# An antibody Fv against an AsnC/Lrp family protein

Our target is a transcription regulator AsnC/Lrp ligand binding domain-containing protein from candidate division MSBL1, or possibly one domain of it: MSKFKFHLQLIGNGVEKMVEAIVLITTAVGMEEEVFDEVRKKPEVQKAVLITGQHDIMAIARADDIEEISKVLMTEVRNIDGVKSTSTSIVLR

Our starting binder is an antibody Fv with heavy and light variable domains: VH: EVQLVQSGAEVKKPGASVKVSCKASGYTFTLYKMHWVRQAPGQGLEWIGGIRPYNGKTIYRRKFQGRVTMTADTSTSTVYMELSSLRSEDTAVYYCAREFQSGFDYWGQGTLVTVSS VL: DVQVTQSPSSLSASVGDRVTITCRSSQSLLYELGNDFLSWYLHKPGKAPQLLIYEASNRASGVPDRFSGSGSGTDFTLTISSLQPEDFATYYCMQYQYYPITFGQGTKVEIK

This is the structural model for those sequences.
Amino acid sequence: MSKFKFHLQLIGNGVEKMVEAIVLITTAVGMEEEVFDEVRKKPEVQKAVLITGQHDIMAIARADDIEEISKVLMTEVRNIDGVKSTSTSIVLR
Amino acid sequence: EVQLVQSGAEVKKPGASVKVSCKASGYTFTLYKMHWVRQAPGQGLEWIGGIRPYNGKTIYRRKFQGRVTMTADTSTSTVYMELSSLRSEDTAVYYCAREFQSGFDYWGQGTLVTVSS
Amino acid sequence: DVQVTQSPSSLSASVGDRVTITCRSSQSLLYELGNDFLSWYLHKPGKAPQLLIYEASNRASGVPDRFSGSGSGTDFTLTISSLQPEDFATYYCMQYQYYPITFGQGTKVEIK
């Protein structure tokens, strides 16, 4: 076990609980509904809503660890046609 | 069009091993976790463990730790579950199930494993 | 381990009846960011289980409107508003808030 993974397990108590993240998504103009439909279909996305303001979509992802959250962002969300940017926060409590 | 097709029924003697396959089609195999669930005669559903196909990472129910091995072959979109040191109480129908948003939305047809002398 | 316990273990009902099945968790499954991670399955002998409800209250794709889920925390309910012939089966709840994933013992719905 690497030092990094060992420290995360001790601090997060990750053996019993899943990791959650809040993902804020900005879309290309006019792509909001298409991106929303794709985001809410992703296996790890538990909830998605259209929002107003700086971002167009807020999503909640649930995964076994931070590595899986990173994979969801890199391979599933950011690859959706029409996604311009994402901002991700790991839920601490 | 999502399909999970499992290997056929097996009859084994106590102490042997069995390896059940679950071939996935109709979706991107590496994006979805796969789980194994069994049902012994006259009993309810019991979760055995799960696997993330994209990196092979597994989690097993404690009572199976040391006897179960799950693997994934991304080139054939197939997950395997091997159960060793079989006992008569391992007689059950074994299902694979795809995880979607913390539920199991598609299931294989089931594989009967019979352990008898 | 988190245990989930169903009630009743079995029941007899007629076509058209309203059926209610409960699932109680030994620990709170409360999820403050959304719906609790409790799902409901229908299972008939010789067939694979079928997802009915996920995240306590969301109907799975293709599941008829007569099926509904409710509840939060420790107490959850599956309701079938008007029982149909194809609904005679065994029903299971499942919690996925914590590992290991655990199922209720099942509720068998039989023809009266």

Let's get to know the site, numbering each chain sequentially and always calling binder residues heavy or light. Heavy CDR3 lies against the target from Arg40 to Val45, while heavy Lys33, Arg52 and Lys57 face an acidic patch made of target Asp64, Asp65, Glu67 and Glu68. The light chain covers a mixed surface, with hydrophobic target residues Met18, Ile60 and Val91 among polar Lys17, Glu20, Gln46 and Arg62.

Every complex here is a computed model, and every outcome is a prediction rather than a measurement. Each candidate makes one edit to the best sequence so far, which we call the working design, and is compared with it.

## The CDR1 loops

We begin with light N35I, and predicted affinity is about the same. Light Asn35 has no steady partner on the target, whereas the isoleucine rests against target Lys47 and Ile60. Nearby, light Glu32 picks up target Arg93, and light Leu33 picks up target Ile22. Notice that all this added packing brings no clear benefit. The starting sequence remains the working design.

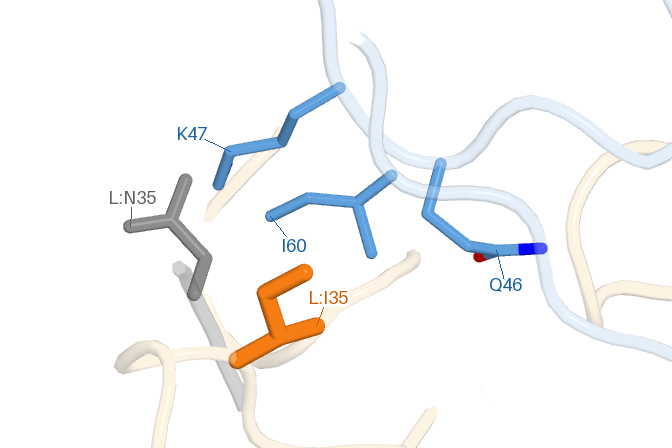
Light N35I is shown with the old side chain in gray, the new one in orange, and target Gln46, Lys47 and Ile60 in blue. These views use one predicted model apiece and draw its polar contacts as dashes; the text follows the consensus of the predictions, so the two can differ.

Now take light Y31S, which is predicted to bind far more tightly. The tyrosine leans on target Glu20, and the much smaller serine hydrogen bonds to it. Next door, light Glu32 gains a salt bridge with target Lys17 and packing against target Val91. Heavy Gln101 also settles against target Pro43, although light Gln97 loses its backbone hydrogen bond to target Arg62. A reasonable reading is that a short hydroxyl side chain suits the carboxylate better than a bulky ring and lets the loop seat more closely. We carry this edit forward.

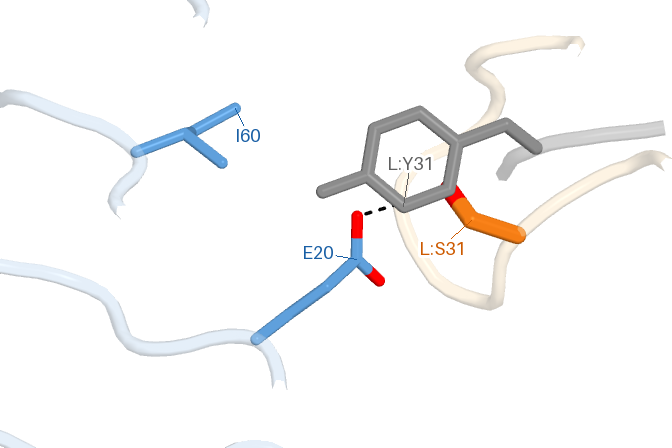
Light Y31S is shown beside target Glu20 and Ile60.

Over in heavy CDR1, L31M is predicted to be tolerated, with no real gain. The leucine touches target Glu76, and the more flexible methionine keeps that contact while also reaching target Pro43. Either nonpolar side chain seems to serve, so we keep the leucine.

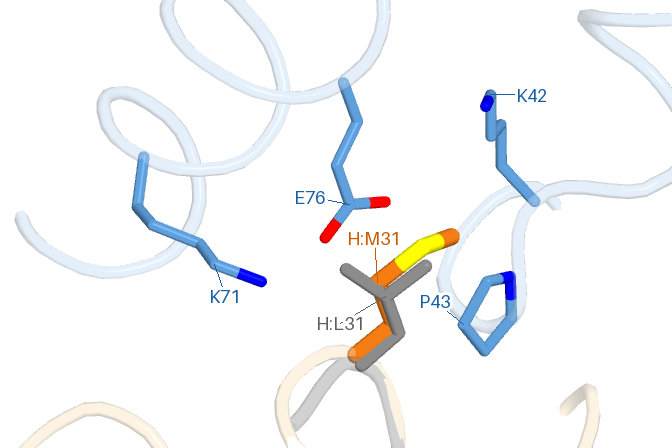
Heavy L31M appears with target Lys42, Pro43, Lys71 and Glu76.

The next candidate revisits light N35I, now alongside light Ser31, and its predicted affinity is higher. Here the asparagine only grazes target Glu20 and Ile60, while the isoleucine sits against target Ile60, a natural hydrophobic pairing. Light Gln97 loses its packing with target Lys17. Why does the same edit fare differently? The isoleucine reaches target Ile60 in both settings, so perhaps that contact pays only once the bulky light Tyr31 is gone. The edit joins the working design.

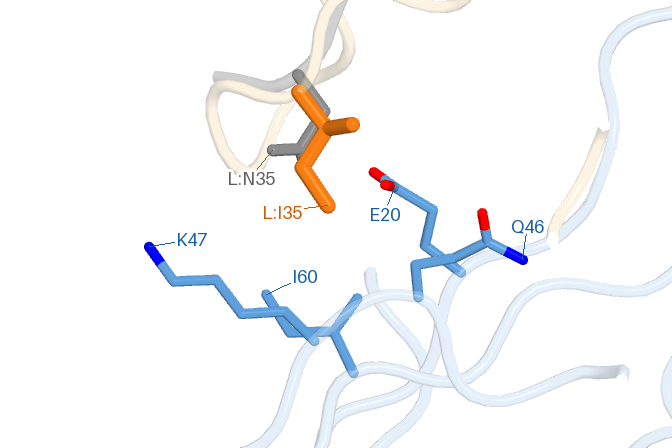
Light N35I is drawn among target Glu20, Gln46, Lys47 and Ile60.

One position along, light D36N comes out level in silico. Neither aspartate nor asparagine holds a steady contact with the target, which may be why removing the charge matters little. A hydrogen bond from light Gln97 to target Arg62 disappears without evident cost. Light Asp36 stays.

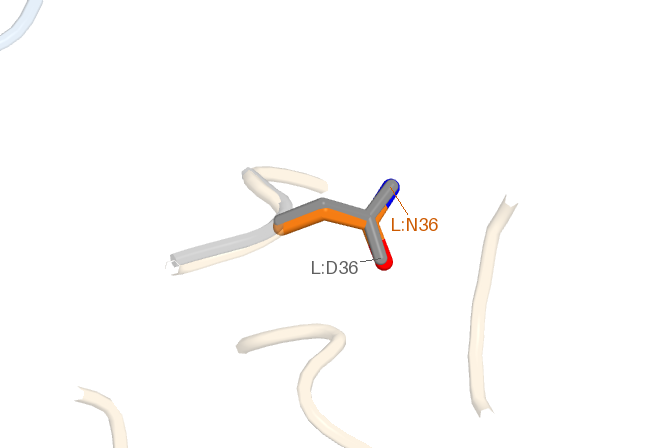
Light D36N is shown with no target residue near enough to draw.

## Heavy CDR2 and CDR3

Turning to heavy CDR2, N55R leaves predicted affinity essentially unchanged. The asparagine just brushes target Glu67, and the longer arginine forms a salt bridge with it, while heavy Lys57 adds one to target Glu68. The charges match, but surface salt bridges often return little more than it costs to shed water and restrain the side chains, which may be the case here. We leave the edit behind.

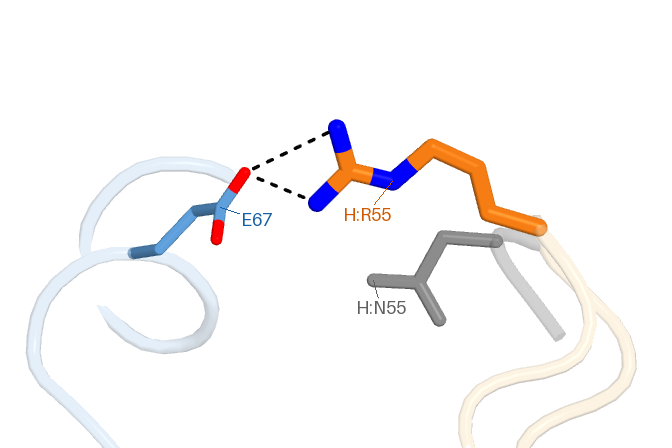
Heavy N55R is shown next to target Glu67.

In heavy CDR3, F100P is predicted to be severely damaging. The phenylalanine ring lies across target Lys41 and Pro43, and proline retains only the latter. Its neighbors suffer too: heavy Gln101 loses hydrogen bonds to the backbone of target Arg40 and Lys42, and heavy Ser102 loses its bond to target Gln46. New contacts, including a salt bridge from heavy Glu99 to target Arg62, do not compensate. Proline probably both removes a useful surface and distorts the loop, and we keep the phenylalanine.

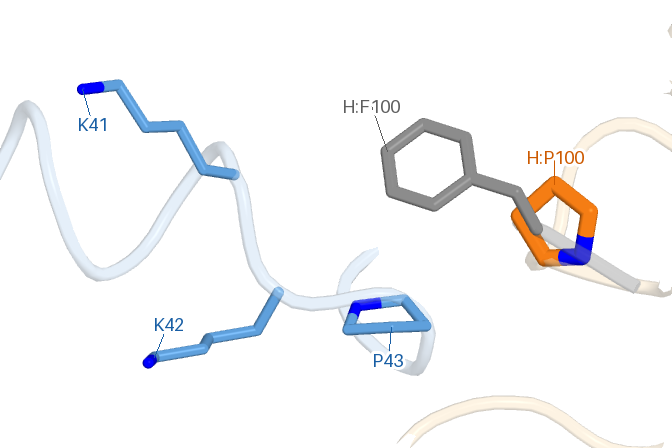
Heavy F100P appears with target Lys41, Lys42 and Pro43.

Back in heavy CDR2, K57R is equivalent by the score. Lysine and arginine both form salt bridges with target Asp65 and Glu67, so this part of the acidic patch appears indifferent to which of them supplies the positive charge. The working design keeps its lysine.

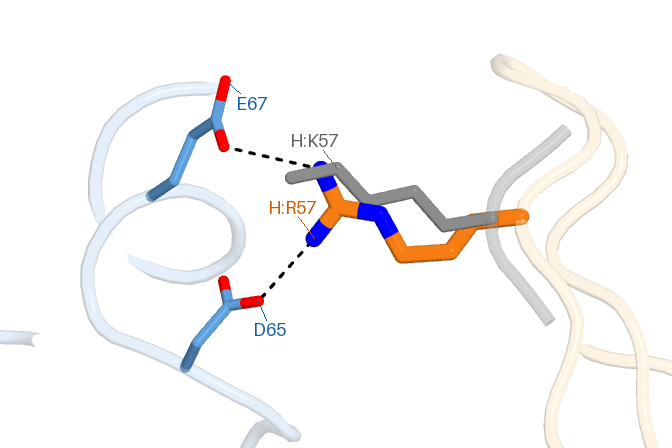
Heavy K57R is drawn with target Asp65 and Glu67.

Consider heavy Q101E, which is predicted to bind far more weakly. The glutamine hydrogen bonds to the backbone of target Arg40, Lys42 and Val45, shares a main-chain hydrogen bond with target Pro43, and nestles against that proline and valine. With glutamate, the modeled arrangement is too uncertain for us to describe new contacts. Chemistry suggests an explanation, though: glutamate has nearly the same shape but lacks the amide hydrogen bond donor, and it would present a negative charge to backbone carbonyls. The glutamine stays.

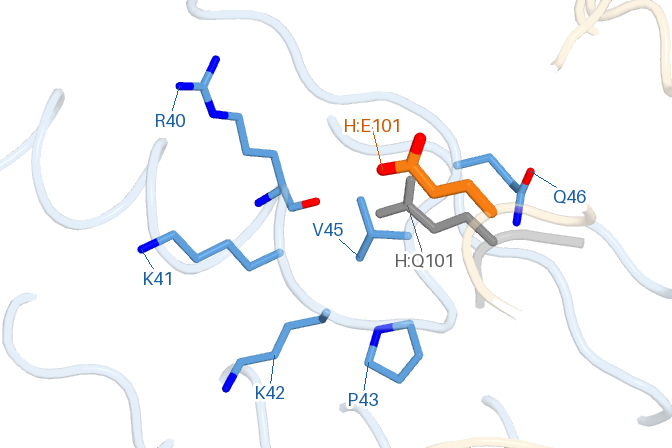
Heavy Q101E is shown with target Arg40, Lys41, Lys42, Pro43, Val45 and Gln46.

In the same loop, heavy G103R outperforms the working design in silico. Glycine makes no steady contact, and the arginine itself only skims target Gln46. Around it, however, the backbone of heavy Gln101 and light Glu55 each gain a hydrogen bond to that same target glutamine, while light Glu32 loses a backbone bond to target Glu20. The benefit may therefore be indirect, with arginine organizing its neighbors. We carry this edit forward with the two light-chain edits.

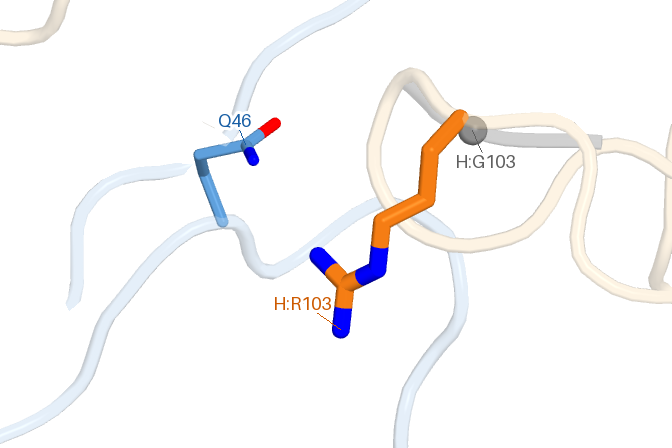
Heavy G103R appears beside target Gln46.

## Light CDR3 and CDR1

Moving to light CDR3, Y96M is predicted to bind about as tightly as the working design. Methionine, like tyrosine, lies against target Met18, and the backbone hydrogen bond to target Arg62 survives. Heavy Lys33 gains a salt bridge to target Glu68, and light Gln97 a main-chain bond to target Met18. The ring seems dispensable when another hydrophobic group fills in, but with no advantage we retain the tyrosine.

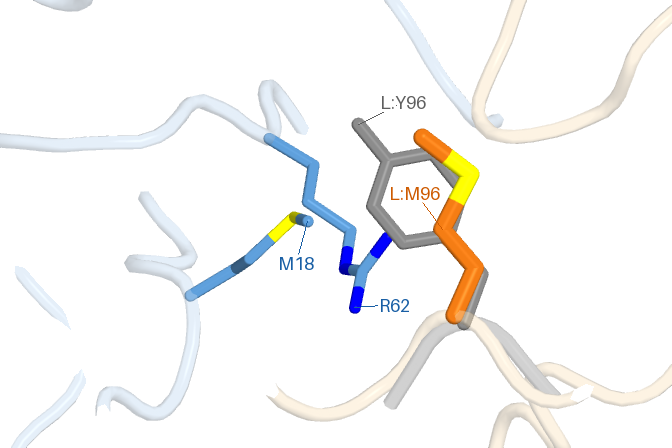
Light Y96M is drawn with target Met18 and Arg62.

With light Q27R, in CDR1, predicted affinity hardly moves. The glutamine has only a glancing contact with target Asn13, and the arginine finds no lasting partner. This position seems too peripheral to contribute much, and the edit is set aside.

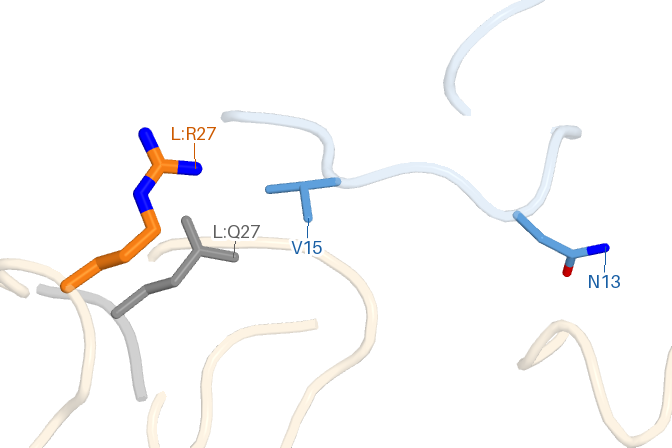
Light Q27R is shown near target Asn13 and Val15.

Further along that loop, light F37D is inferior by the score. The phenylalanine rests against target Gln46 and Arg62, and aspartate replaces that packing with a salt bridge to the arginine. Despite some gains elsewhere, light Tyr96 loses its backbone hydrogen bond to target Arg62, and light Tyr99 its hydrogen bond to target Asp64. An arginine offers a flat face as well as a charge, and here a broad ring apparently suits it better than a short acid. We keep the phenylalanine.

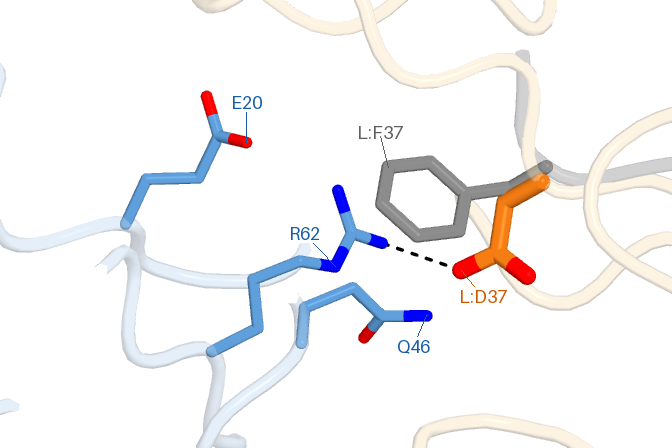
Light F37D appears with target Glu20, Gln46 and Arg62.

Returning to light CDR3, Y98H is predicted to be tolerated. The tyrosine lies along target Lys17, whereas histidine has no consistent contact. Since the candidate holds level without that packing, we can infer that it contributes little. The working design is unchanged.

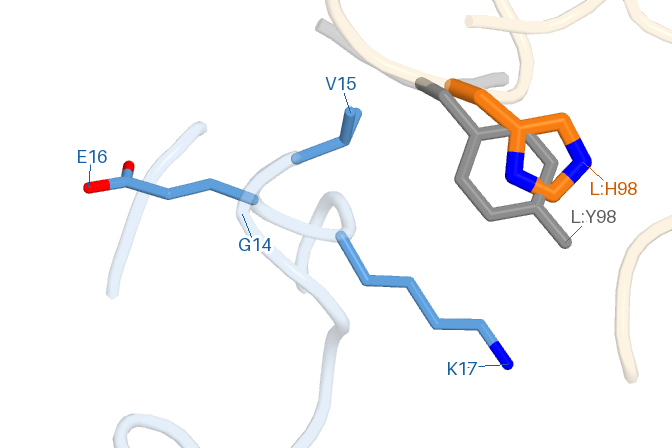
Light Y98H is drawn with target Gly14, Val15, Glu16 and Lys17.

## Tyrosines around the site

In heavy CDR2, Y54E performs on a par with the working design in silico. Glutamate preserves the tyrosine's packing against target Lys71 and adds a salt bridge to it. Meanwhile heavy Arg52 trades target Asp64 for target Glu44, and heavy Lys57 gains target Glu68. The charged network seems to reshuffle without net profit, so the tyrosine stays.

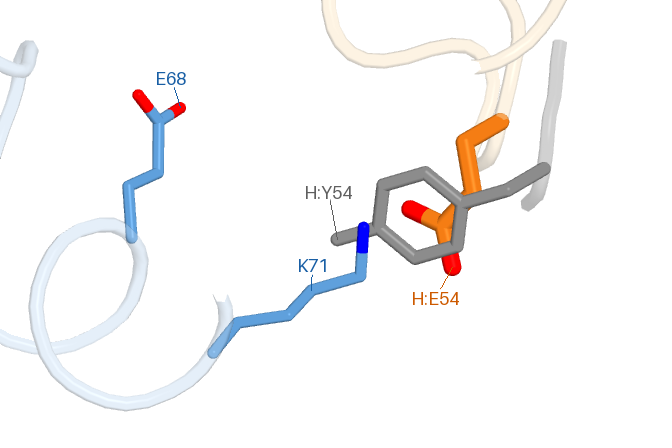
Heavy Y54E is shown beside target Glu68 and Lys71.

For light Y99H, predicted affinity is again similar. Histidine keeps the main-chain bond with target Glu16 and the hydrogen bond to target Asp64, but gives up the tyrosine's packing against target Met18 and Asp64. Among other shifts, heavy Ile59 comes to rest on that aspartate and heavy Arg52 loses its salt bridge to it. The preserved hydrogen bonds, helped by these adjustments, may be enough. We do not adopt the edit.

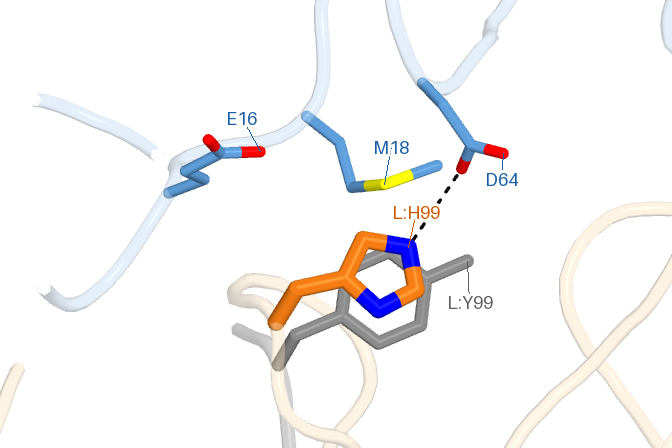
Light Y99H appears with target Glu16, Met18 and Asp64.

In heavy CDR1, Y32D underperforms in silico by a wide margin. Both side chains touch target Pro43, and the only loss elsewhere is packing between heavy Arg52 and target Glu68, so the contacts do not explain a drop this large. One possibility is that a small, charged group is a poor substitute for an aromatic face against proline. We retain the tyrosine.

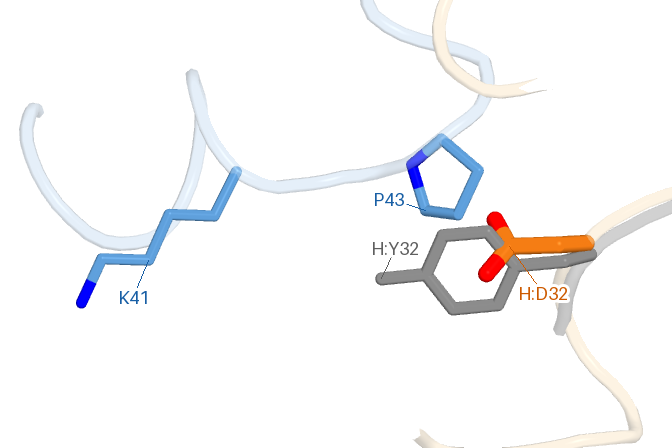
Heavy Y32D is drawn with target Lys41 and Pro43.

## The interface as a whole

The best design of the series combines light Y31S, light N35I and heavy G103R. Its predicted affinity is far higher than that of the starting sequence, and its interface is modeled with confidence.

Here is its sequence: VH: EVQLVQSGAEVKKPGASVKVSCKASGYTFTLYKMHWVRQAPGQGLEWIGGIRPYNGKTIYRRKFQGRVTMTADTSTSTVYMELSSLRSEDTAVYYCAREFQSRFDYWGQGTLVTVSS VL: DVQVTQSPSSLSASVGDRVTITCRSSQSLLSELGIDFLSWYLHKPGKAPQLLIYEASNRASGVPDRFSGSGSGTDFTLTISSLQPEDFATYYCMQYQYYPITFGQGTKVEIK

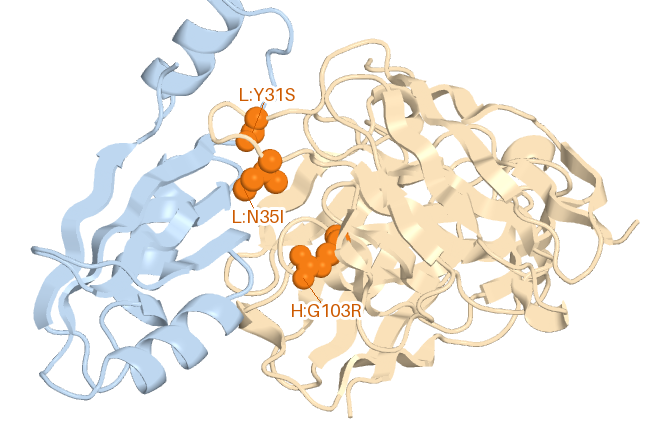
The whole complex shows the target in pale blue, the binder in pale orange, and the side chains that differ from the start as orange spheres.

So what does this target want? Around target Pro43, the predictions favor aromatic rings at heavy positions 32 and 100, with a neutral amide at heavy 101 to hydrogen bond to the target backbone. They prefer arginine to glycine at heavy 103, possibly because it supports the bonding around target Gln46.

On the light chain, they favor a small hydroxyl at position 31 facing target Glu20 and, with that serine present, a hydrophobic isoleucine at 35 against target Ile60. Light Leu33 covers the same nonpolar patch, though no candidate varies it. A ring at light 37 is preferred against target Gln46 and Arg62.

Basic heavy residues at 33, 52 and 57 meet the acidic patch, but extra salt bridges from heavy 54 or 55 bring no predicted gain. There is also some latitude at heavy 31 and light 27, 36, 96, 98 and 99. What the predictions tell us to avoid is proline at heavy 100 and an acidic side chain at heavy 32, heavy 101 or light 37, even where that acid can form a salt bridge.